Reading a nanobody interface on VapC, one substitution at a time

The target is VapC, a bacterial ribonuclease best known as the toxin half of a toxin-antitoxin pair. The chain used here may be one domain of the full protein.
Target sequence: MRAVLDTNVIISRYLTPHGRVARIVDLWEADAFELIVSEVILSEYGRVLRYPRHRRVHRLTDTQLAELDDAFREFSELITPDETPAVIEDERDDDHFLAAAAAGRVDGLVTGDPHLLKLGIYRGIPILRPADFLARYFHE

The binder is a nanobody of 116 residues, a single antibody domain that reaches its target mainly through three loops, CDR1, CDR2 and CDR3. Residues are numbered sequentially along each chain shown, not by an antibody scheme.
Starting binder sequence: EVQLQASGGGLVQAGGSLRLSCAASRSLSPLAREGWYRQAPGKQRELVASISWRGSTYYPDSVKGRFAISRDNAENTVYLQMNSLKPEDTAVYYCNTRVGRDYQFWGQGTQVTVSS

Here is the predicted structure of the unmutated complex.
């Protein structure tokens, strides 16, 4: 089973580690599904984790953040999308998750973002809230 | 390079328990993922338990509640406790250590046979 996770799903593991959204990242860490990423997505994960407001919560050192960047790259399937669709008129940043999901032929794109969720399905790929993803693929 | 030695298989009656061990030749990577897989004759190898470097675990529904994976970093050993065994659990069991996507180390298989 293959998925793309938006940035807020990823960072939730480090900000609210006992929450339901964090369980998705725990499942990925335990090799329960393949995480699909692009260079743009990896860069966004690293950048957002380094926001001062997030650093104050997760308290990871620069060395630990660098190790985490390496883990996302090493334990994910890195793909290079051949196009960046302009599907979301006012939310160009969301297009790179859609591009990765299509290029990676994923079973789901996991997000809480209403702009992505309103699409419902993109090129046969369901766009799922975290709770729906857990229920659908892990019966949780 | 990590060498893995799996042991603890055998013949057991249905409802019984077994504990498999997988000893590594050197300390496990802080970023390694450990897992147990099984393969019955004519079937594909399937994951039955995994543990992440943070200690997060995963079990497929076929074994959830009956199998438990654990790790002893001081002994470089990963365990699979198998309870309430069923004849359909009969398979060769393999331990695996993954470091990144491209580096995997497999132990020898250990046979588990569950008689009815």
């Amino acid at each position: 089973m293959r998925a793309v996770l938006d940035t807020n799903v990823i960072i939730s593991r480090y900000l609210t580690p006992h929450g339901r959204v964090a369980r998705i990242v725990d499942l990925w860490e335990a090799d329960a599904f393949e995480l699909i990423v692009s260079e743009v997505i990896l860069s966004e994960y690293g950048r957002v984790l380094r926001y001062p407001r997030h650093r104050r919560v997760h308290r990871l050192t620069d060395t630990q953040l660098a190790e985490l960047d390496d883990a996302f790259r090493e334990f994910s399937e890195l793909i290079t999308p051949d196009e960046t669709p302009a599907v979301i008129e006012d939310e160009r940043d969301d297009d790179h998750f859609l591009a990765a999901a299509a290029a990676g032929r994923v079973d789901g794109l996991v997000t809480g973002d209403p702009h992505l969720l309103k699409l419902g399905i993109y090129r046969g790929i369901p766009i799922l809230r975290p709770a729906d993803f857990l229920a659908r693929y892990f019966h949780e | 390079e990590v060498q893995l030695q799996a042991s603890g298989g055998g013949l057991v009656q249905a409802g019984g328990s077994l504990r498999l061990s997988c000893a590594a030749s050197r300390s496990l990577s802080p970023l390694a993922r450990e897992g147990w897989y099984r393969q019955a004759p004519g079937k594909q190898r399937e994951l039955v338990a995994s543990i992440s470097w943070r200690g997060s675990t995963y079990y497929p529904d076929s074994v959830k509640g009956r199998f438990a994976i654990s790790r002893d970093n001081a002994e470089n050993t990963v365990y699979l406790q198998m309870n309430s065994l069923k004849p359909e659990d009969t398979a060769v069991y393999y331990c695996n250590t993954r470091v990144g996507r491209d580096y995997q180390f497999w132990g020898q298989g250990t046979q588990v046979t569950v008689s009815s």

The site on the target is a mixed surface. Phe75 offers a greasy, aromatic patch, and Leu27, Ala32 and Phe138 form another. Around them lie many acidic residues: Asp26, Glu29, Asp31, Glu34, Glu74 and Glu77. The starting binder meets the acids largely with arginines: Arg33 in CDR1, Arg54 in CDR2, and Arg98 and Arg101 in CDR3. Its Tyr58, in CDR2, covers the second greasy patch.

Everything below is computed, not measured: the structures are models, and each verdict on binding comes from a predicted score for the interface. Each trial alters the best design so far, called the incumbent, and a variant replaces it only if it is predicted to bind better.

Trial 1. True or false: Arg33Tyr in CDR1, Thr57Trp in CDR2 and Arg101Tyr in CDR3 together make the binder a weaker binder of the target.

Result: True; it is predicted to become far weaker, and the starting design stays the incumbent. Arg33 and Arg101 form salt bridges with the target's Asp31, Glu34 and Glu77, while the backbone of Thr57 hydrogen-bonds to the target's Arg23. The model finds no trustworthy placement for the variant, so its new contacts cannot be read. One likely factor is the loss of two positive charges facing acids, but the three substitutions are not separated.

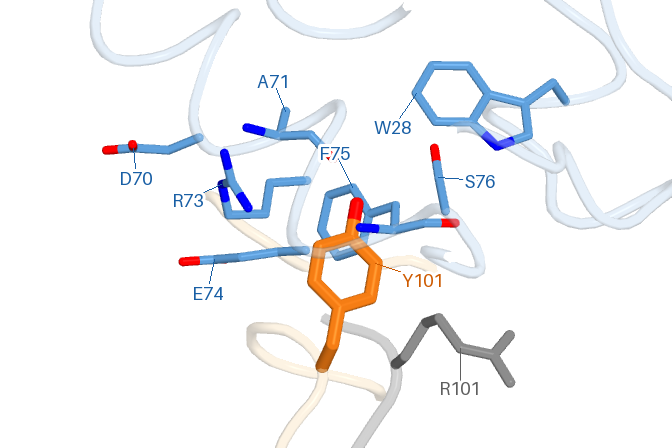
Arg101Tyr laid onto the earlier design's pose, with the old side chain gray, the new one orange and target residues, including Glu74, Phe75 and Ser76, blue. The close-ups each come from a single predicted structure, whose polar contacts are dashed; the text counts only contacts that most of the models share.

Trial 2. Would you be so kind as to tell me whether the Ser56Ala variant, changed in CDR2, binds the target more tightly or more loosely than the incumbent?

Result: Far more tightly, according to the prediction, so Ser56Ala is carried forward. Ser56 hydrogen-bonds to the target's Asp26 and rests against it. Ala56 keeps the touch but loses the hydrogen bond, and a few neighbouring contacts shift. These contacts do not explain so large a gain. At most, they suggest that the hydrogen bond is dispensable here.

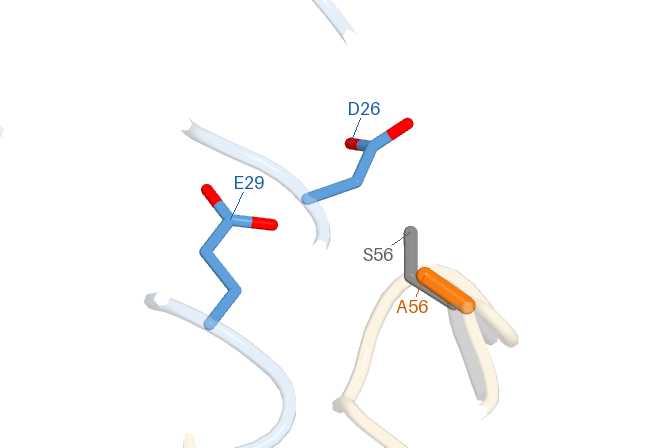
Ser56Ala beside the target's Asp26 and Glu29.

Trial 3. With Ala32Ser and Arg33Pro, neighbours in CDR1, is binding to the target tightened or loosened?

Result: Loosened, the model predicts, and the incumbent stays. Arg33 holds a salt bridge with the target's Asp31 and hydrogen-bonds to the backbone of Trp28 and Glu29. Pro33 can do neither, though it still lies against Ala30, Asp31 and Phe75. Ser32 only grazes Phe75. The lost charge pairing probably matters, but the pair of substitutions leaves the blame shared.

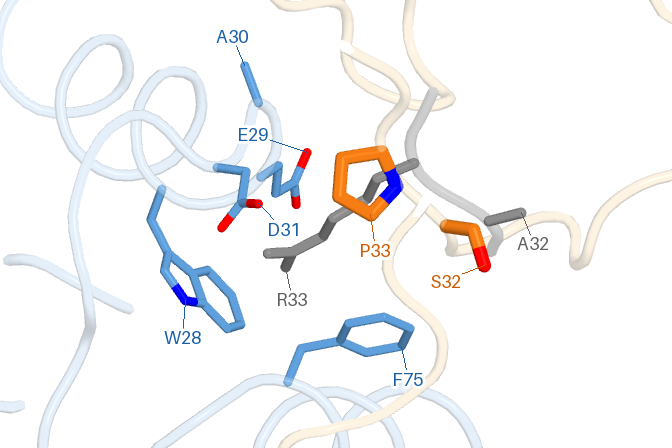
Arg33Pro and Ala32Ser near the target's Trp28, Glu29, Ala30, Asp31 and Phe75.

Trial 4. Would Arg33Pro in CDR1, joined by Tyr58Ile in CDR2, help or hurt the interaction with the target?

Result: Hurt, and badly, by prediction; the incumbent is unchanged. Tyr58 lies on the target's Leu27, Ala32 and Phe138, and Arg33 has the polar bonds described above. No reliable pose emerges for the variant, so what replaces those contacts is unknown. Isoleucine is greasy but has no aromatic ring, which may suit this patch less well. The test cannot tell the two substitutions apart.

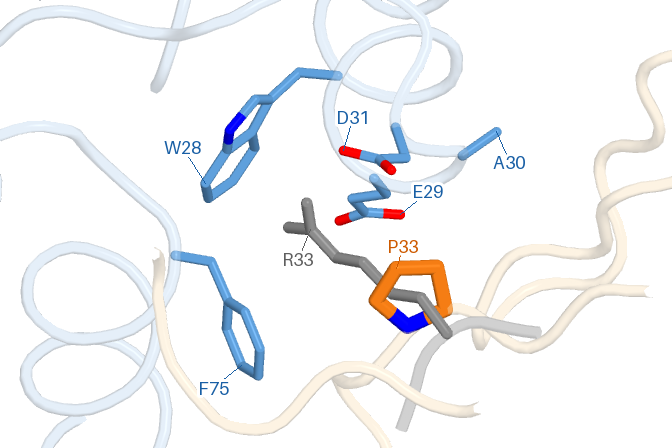
Arg33Pro near the target's Trp28, Glu29, Ala30, Asp31 and Phe75.

Trial 5. Should Leu31Phe and Arg33Pro in CDR1, with Tyr103Asp in CDR3, go into the affinity-maturation round?

Result: Yes; binding is predicted to improve, and all three are carried forward. Leu31 touches the target's Glu67, Ala71 and Phe75 only lightly, whereas Phe31 settles firmly against all three. Pro33 again gives up the salt bridge to Asp31, though Arg98 gains contact with that residue. Position 103 has no steady target contact before or after. The larger aromatic side chain at 31 plausibly helps beside Phe75, but the gain belongs to the set.

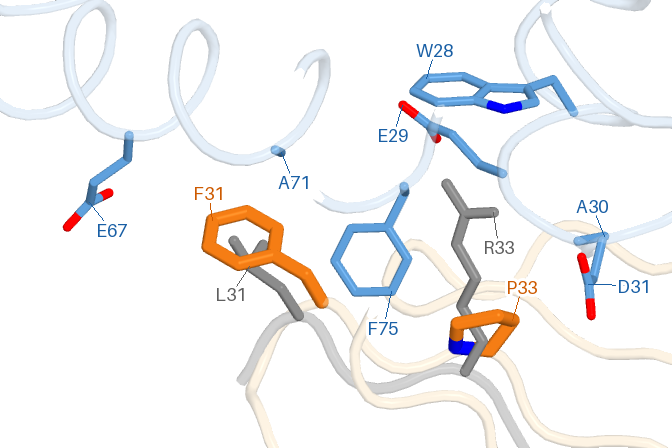
Arg33Pro and Leu31Phe near target residues including Asp31, Glu67, Ala71 and Phe75.

Trial 6. How would Ser52Gly in CDR2, with Arg98Asp and Arg101Glu in CDR3, change the interaction with the target?

Result: It would weaken it greatly, the prediction says, so the incumbent stays. Arg98 has a salt bridge with the target's Asp31, and Arg101 has one with Glu77 plus a backbone hydrogen bond with Glu74. Asp98 merely grazes Phe75, and Glu101 finds no steady contact. Gly52 has only a light touch on Glu29 and Ala30, where Ser52 sat firmly. Negative side chains facing an acidic surface are a likely problem, though the three changes came together.

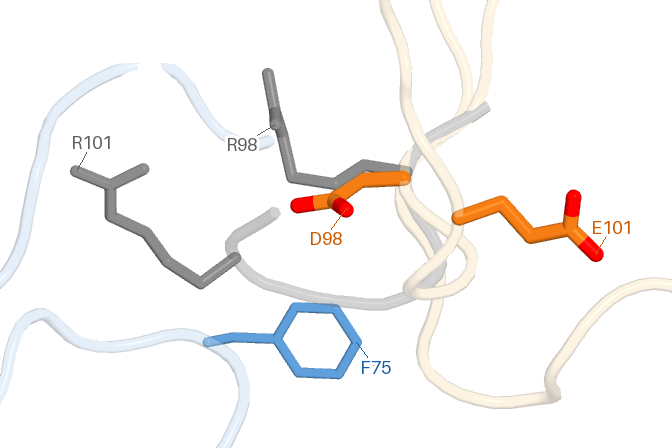
Arg101Glu and Arg98Asp near the target's Phe75, with the old binder laid onto the new pose.

Trial 7. True or false: Ala32Phe in CDR1, Ile51Met in CDR2 and Gly100Asp in CDR3 make the binder a weaker binder of the target.

Result: True; the predicted loss is large, and the incumbent stays. Phe32 actually gains contact with the target's Phe75, where Ala32 had little. Met51 keeps the slight touch on Ala30 that Ile51 had, and Asp100 keeps Gly100's slight touches on Glu74 and Phe75. The contacts do not account for the drop. A new negative charge near Glu74 may contribute, but nothing here isolates it.

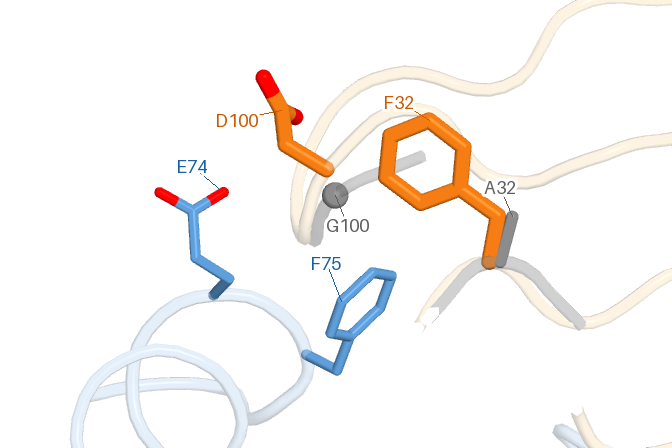
Gly100Asp and Ala32Phe near the target's Glu74 and Phe75.

Trial 8. Would you kindly say whether Phe31Trp in CDR1, Ser52Gly in CDR2 and Gly100Pro in CDR3 make the binder hold the target more tightly or more loosely than the incumbent does?

Result: Much more loosely, by prediction, and the incumbent holds its place. Trp31 keeps Phe31's contacts with the target's Glu67, Ala71 and Phe75. Gly52 loosens the contact with Glu29 and Ala30. Pro100 loses its light touches, and next to it Arg101 loses its backbone hydrogen bond with Glu74 and its contacts with Ser76 and Glu77. Stiff proline may disturb this stretch of CDR3, but the substitutions were not tried singly.

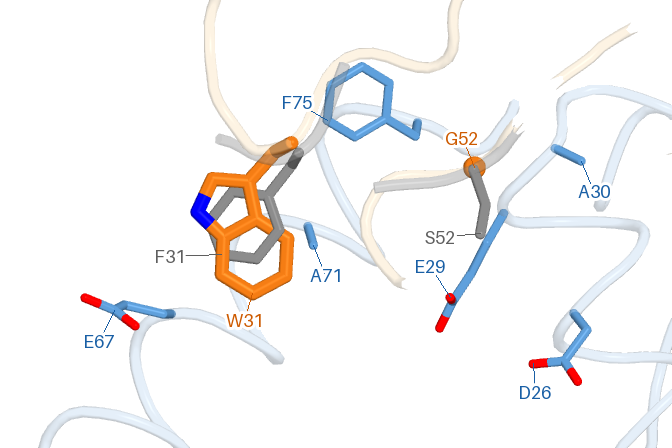
Phe31Trp and Ser52Gly near target residues including Glu29, Ala30, Glu67, Ala71 and Phe75.

Trial 9. With Ala56Tyr and Tyr58Leu in CDR2 and Arg101Thr in CDR3, is binding to the target tightened or loosened?

Result: Loosened, and by a wide margin, in the model's estimate; the incumbent remains. Ala56 sits on the target's Asp26, Tyr58 covers Leu27, Ala32 and Phe138, and Arg101 pairs with Glu77. The variant's placement is too uncertain to show what becomes of them. Threonine carries no charge to pair with the acids, which could be part of the trouble, but the cause stays shared among three positions.

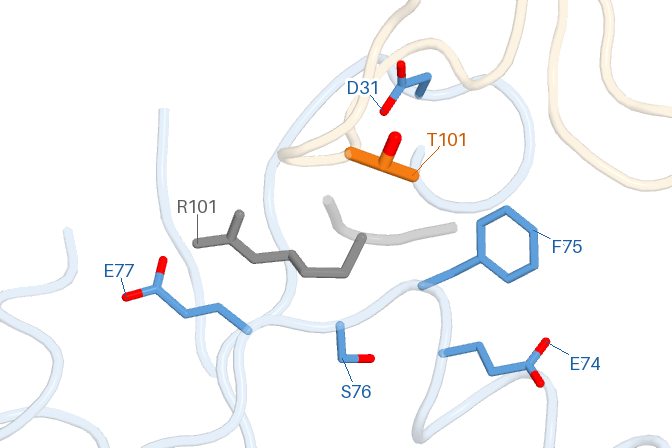
Arg101Thr laid onto the earlier design's pose, near target residues including Glu74, Phe75, Ser76 and Glu77.

Trial 10. Would Ala32Ser in CDR1 plus Val99Glu in CDR3 help or hurt the interaction with the target?

Result: Help, according to the prediction, so both substitutions are carried forward. Neither new side chain does much itself: Ser32 and Glu99 touch the target's Phe75 as slightly as Ala32 and Val99 did. The visible change is at Arg101, which adds a salt bridge with the target's Glu34. That extra pairing of opposite charges may explain the gain, though which substitution brings it about is unclear.

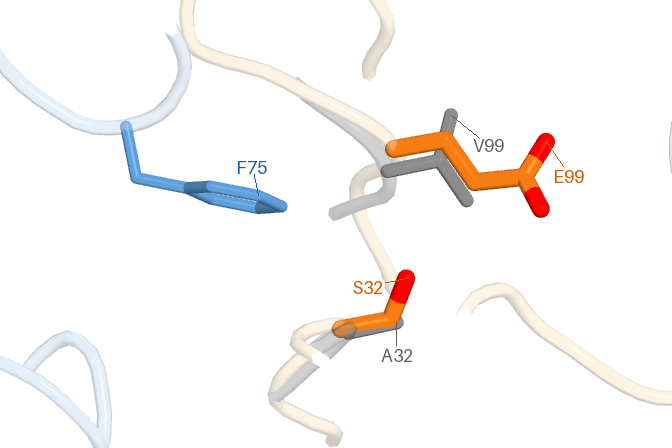
Ala32Ser and Val99Glu near the target's Phe75.

Trial 11. Should Arg54Asp in CDR2 and Arg98Lys in CDR3 go into the affinity-maturation round?

Result: No; together they are predicted to undermine binding severely, and the incumbent stays. Arg54 has a salt bridge with the target's Glu29, a hydrogen bond to Tyr14 and contact with Arg13, despite the like charge there. Asp54 pairs with Arg13 instead, but now sits near Glu29 with the same negative charge. Lys98 keeps Arg98's salt bridge with Asp31 and loses contact with Phe75. Repulsion from Glu29 is a reasonable suspect.

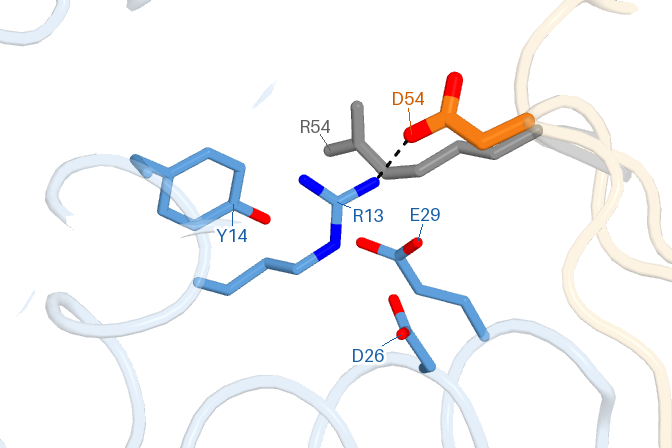
Arg54Asp near the target's Arg13, Tyr14, Asp26 and Glu29.

Trial 12. How would Arg98Lys in CDR3, on its own, change the interaction with the target?

Result: It likely wouldn't; predicted binding is about the same, and the incumbent keeps Arg98. Lys98 still forms the salt bridge with the target's Asp31 and gives up only the contact with Phe75. Positive charge therefore seems to be what counts most here. The result also sheds light on Trial 11: with Arg98Lys nearly neutral alone, the large predicted loss there points to Arg54Asp.

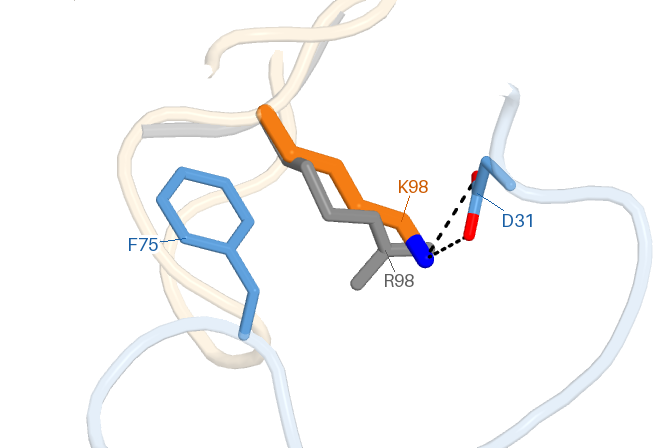
Arg98Lys near the target's Asp31 and Phe75.

Trial 13. True or false: Arg98Met and Arg101Tyr, both in CDR3, make the binder a weaker binder of the target.

Result: True; it becomes much weaker by prediction, and the incumbent stays. Arg98 pairs with the target's Asp31, and Arg101 with Glu34 and Glu77. Neither methionine nor tyrosine normally carries a positive charge, so those salt bridges cannot be kept. That is a probable reason, but the modelled pose is too unsure to confirm it or to divide the loss between the two.

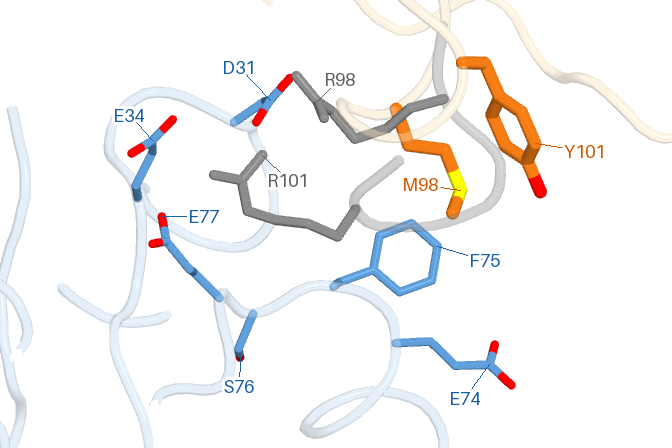
Arg101Tyr and Arg98Met laid onto the earlier design's pose, near the target's Asp31, Glu34, Glu74, Phe75, Ser76 and Glu77.

Trial 14. Is the Gln104Glu variant, changed in CDR3, a tighter or a looser binder of the target than the incumbent?

Result: Neither; it is predicted to bind about as well, and the incumbent keeps Gln104. Neither Gln104 nor Glu104 makes a steady contact with the target. The substitution adds a negative charge, but presumably too far from the interface to matter much.

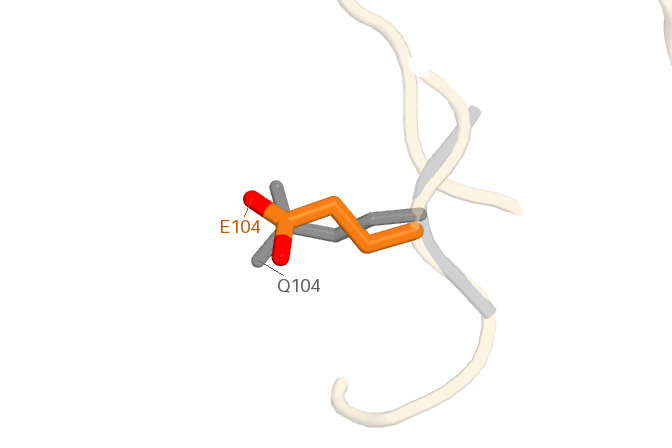
Gln104Glu, with no target residue close enough to be drawn.

Trial 15. With Trp53Asn in CDR2 and Arg98His in CDR3, is binding to the target tightened or loosened?

Result: Loosened, the model predicts, and the incumbent stays. His98 hydrogen-bonds to the target's Asp31 and still touches Asp31 and Phe75, but the salt bridge is gone. Asn53 loses Trp53's faint touch on Glu29. Nearby, Pro33 loses contact with Phe75, and Arg54 loses contact with Glu29. Histidine is often uncharged at neutral pH, so it may be a poorer partner for Asp31, though Trp53Asn could share the blame.

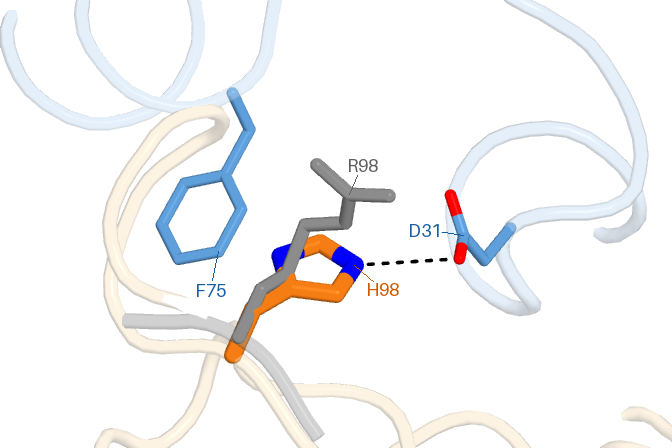
Arg98His near the target's Asp31 and Phe75.

Trial 16. Would Pro33Leu in CDR1 help or hurt the interaction with the target?

Result: Hurt, with a large predicted loss; the incumbent keeps Pro33. This substitution stands alone, so the effect is its own. Leu33 still touches the target's Ala30 and Asp31 but loses Phe75. Around it, Ser52 loses Ala30 and Arg98 loses its contact with Asp31, while Trp53 gains Phe75. Leucine is greasy too, so greasiness is not enough; its different shape may be what upsets the fit.

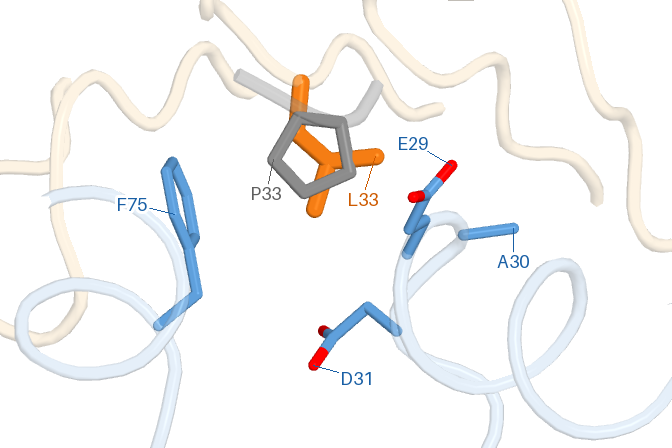
Pro33Leu near the target's Glu29, Ala30, Asp31 and Phe75.

Trial 17. Should Trp53Ala and Arg54Asp in CDR2, with Gln104Glu in CDR3, go into the affinity-maturation round?

Result: No; the prediction is of much weaker binding, and the incumbent stays. Trp53 only grazes the target's Glu29, whereas Arg54 pairs with it and also reaches Arg13 and Tyr14. The variant has no dependable pose to compare. Since Gln104Glu alone is nearly neutral, suspicion falls on the other two, and chiefly on Arg54Asp, which again places a negative charge where Arg54 met Glu29.

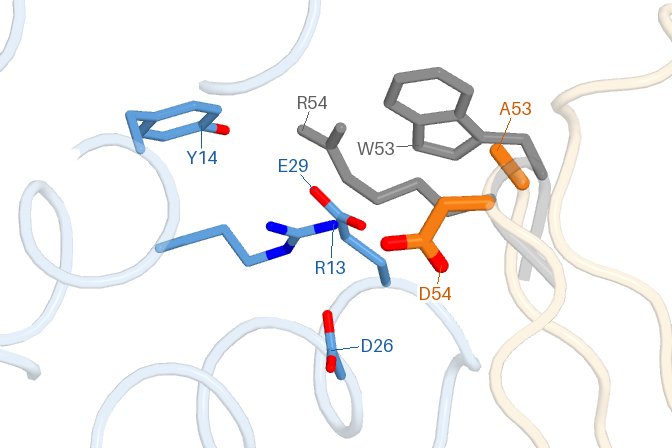
Arg54Asp and Trp53Ala laid onto the earlier design's pose, near the target's Arg13, Tyr14, Asp26 and Glu29.

Trial 18. How would Tyr58Phe in CDR2 change the interaction with the target?

Result: It likely wouldn't change it; predicted binding is about equal, and the incumbent keeps Tyr58. Phe58 retains every contact with the target's Leu27, Ala32 and Phe138. The two side chains differ only by a hydroxyl group, so the aromatic ring probably does most of the work.

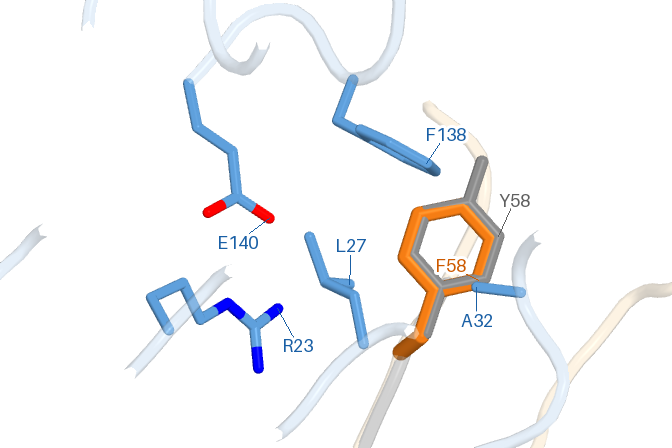
Tyr58Phe near target residues including Leu27, Ala32 and Phe138.

The best design overall is therefore the incumbent from Trial 10. It carries Leu31Phe, Ala32Ser, Arg33Pro, Ser56Ala, Val99Glu and Tyr103Asp, and is predicted to bind far better than the starting design.
Final binder sequence: EVQLQASGGGLVQAGGSLRLSCAASRSLSPFSPEGWYRQAPGKQRELVASISWRGATYYPDSVKGRFAISRDNAENTVYLQMNSLKPEDTAVYYCNTREGRDDQFWGQGTQVTVSS

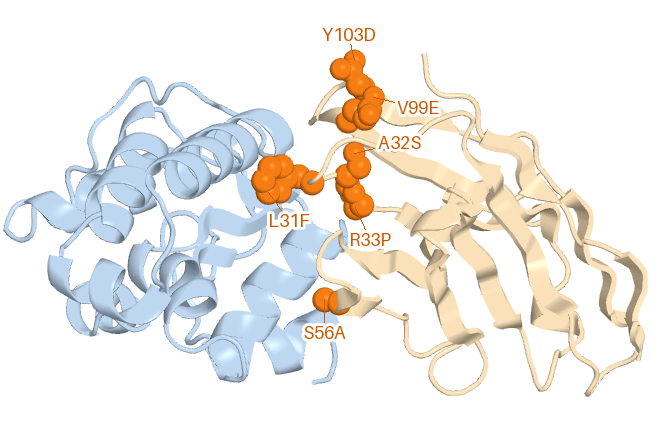
The whole final complex, with the target pale blue, the binder pale orange and the side chains that differ from the start shown as orange spheres.

What does this target want from a binder? Above all, the predictions favor positive charge facing its acids. At position 98, arginine and lysine serve about equally well beside the target's Asp31, while every set containing aspartate, methionine or histidine there scores worse. Arginine at 101 faces Glu34 and Glu77; tyrosine, glutamate and threonine all appear in much weaker sets, though never alone. Arginine at 54 suits Glu29, and aspartate there is best avoided.

The greasy patches favor aromatic rings. Position 58 accepts tyrosine or phenylalanine over Leu27, Ala32 and Phe138, while isoleucine and leucine occur only in much weaker sets. Phenylalanine at 31 fits beside Phe75; tryptophan keeps the same contacts, but its own effect is unresolved.

Small or compact residues have their place as well. Alanine at 56 is strongly favored over serine beside Asp26. Proline at 33 works in the final design and is clearly preferred to leucine, but its worth against the original arginine depends on its companions. Serine at 52 and glycine at 100 are prudent to keep, since changes there came only with large predicted losses, always in company. Position 104, away from the interface, appears free to vary.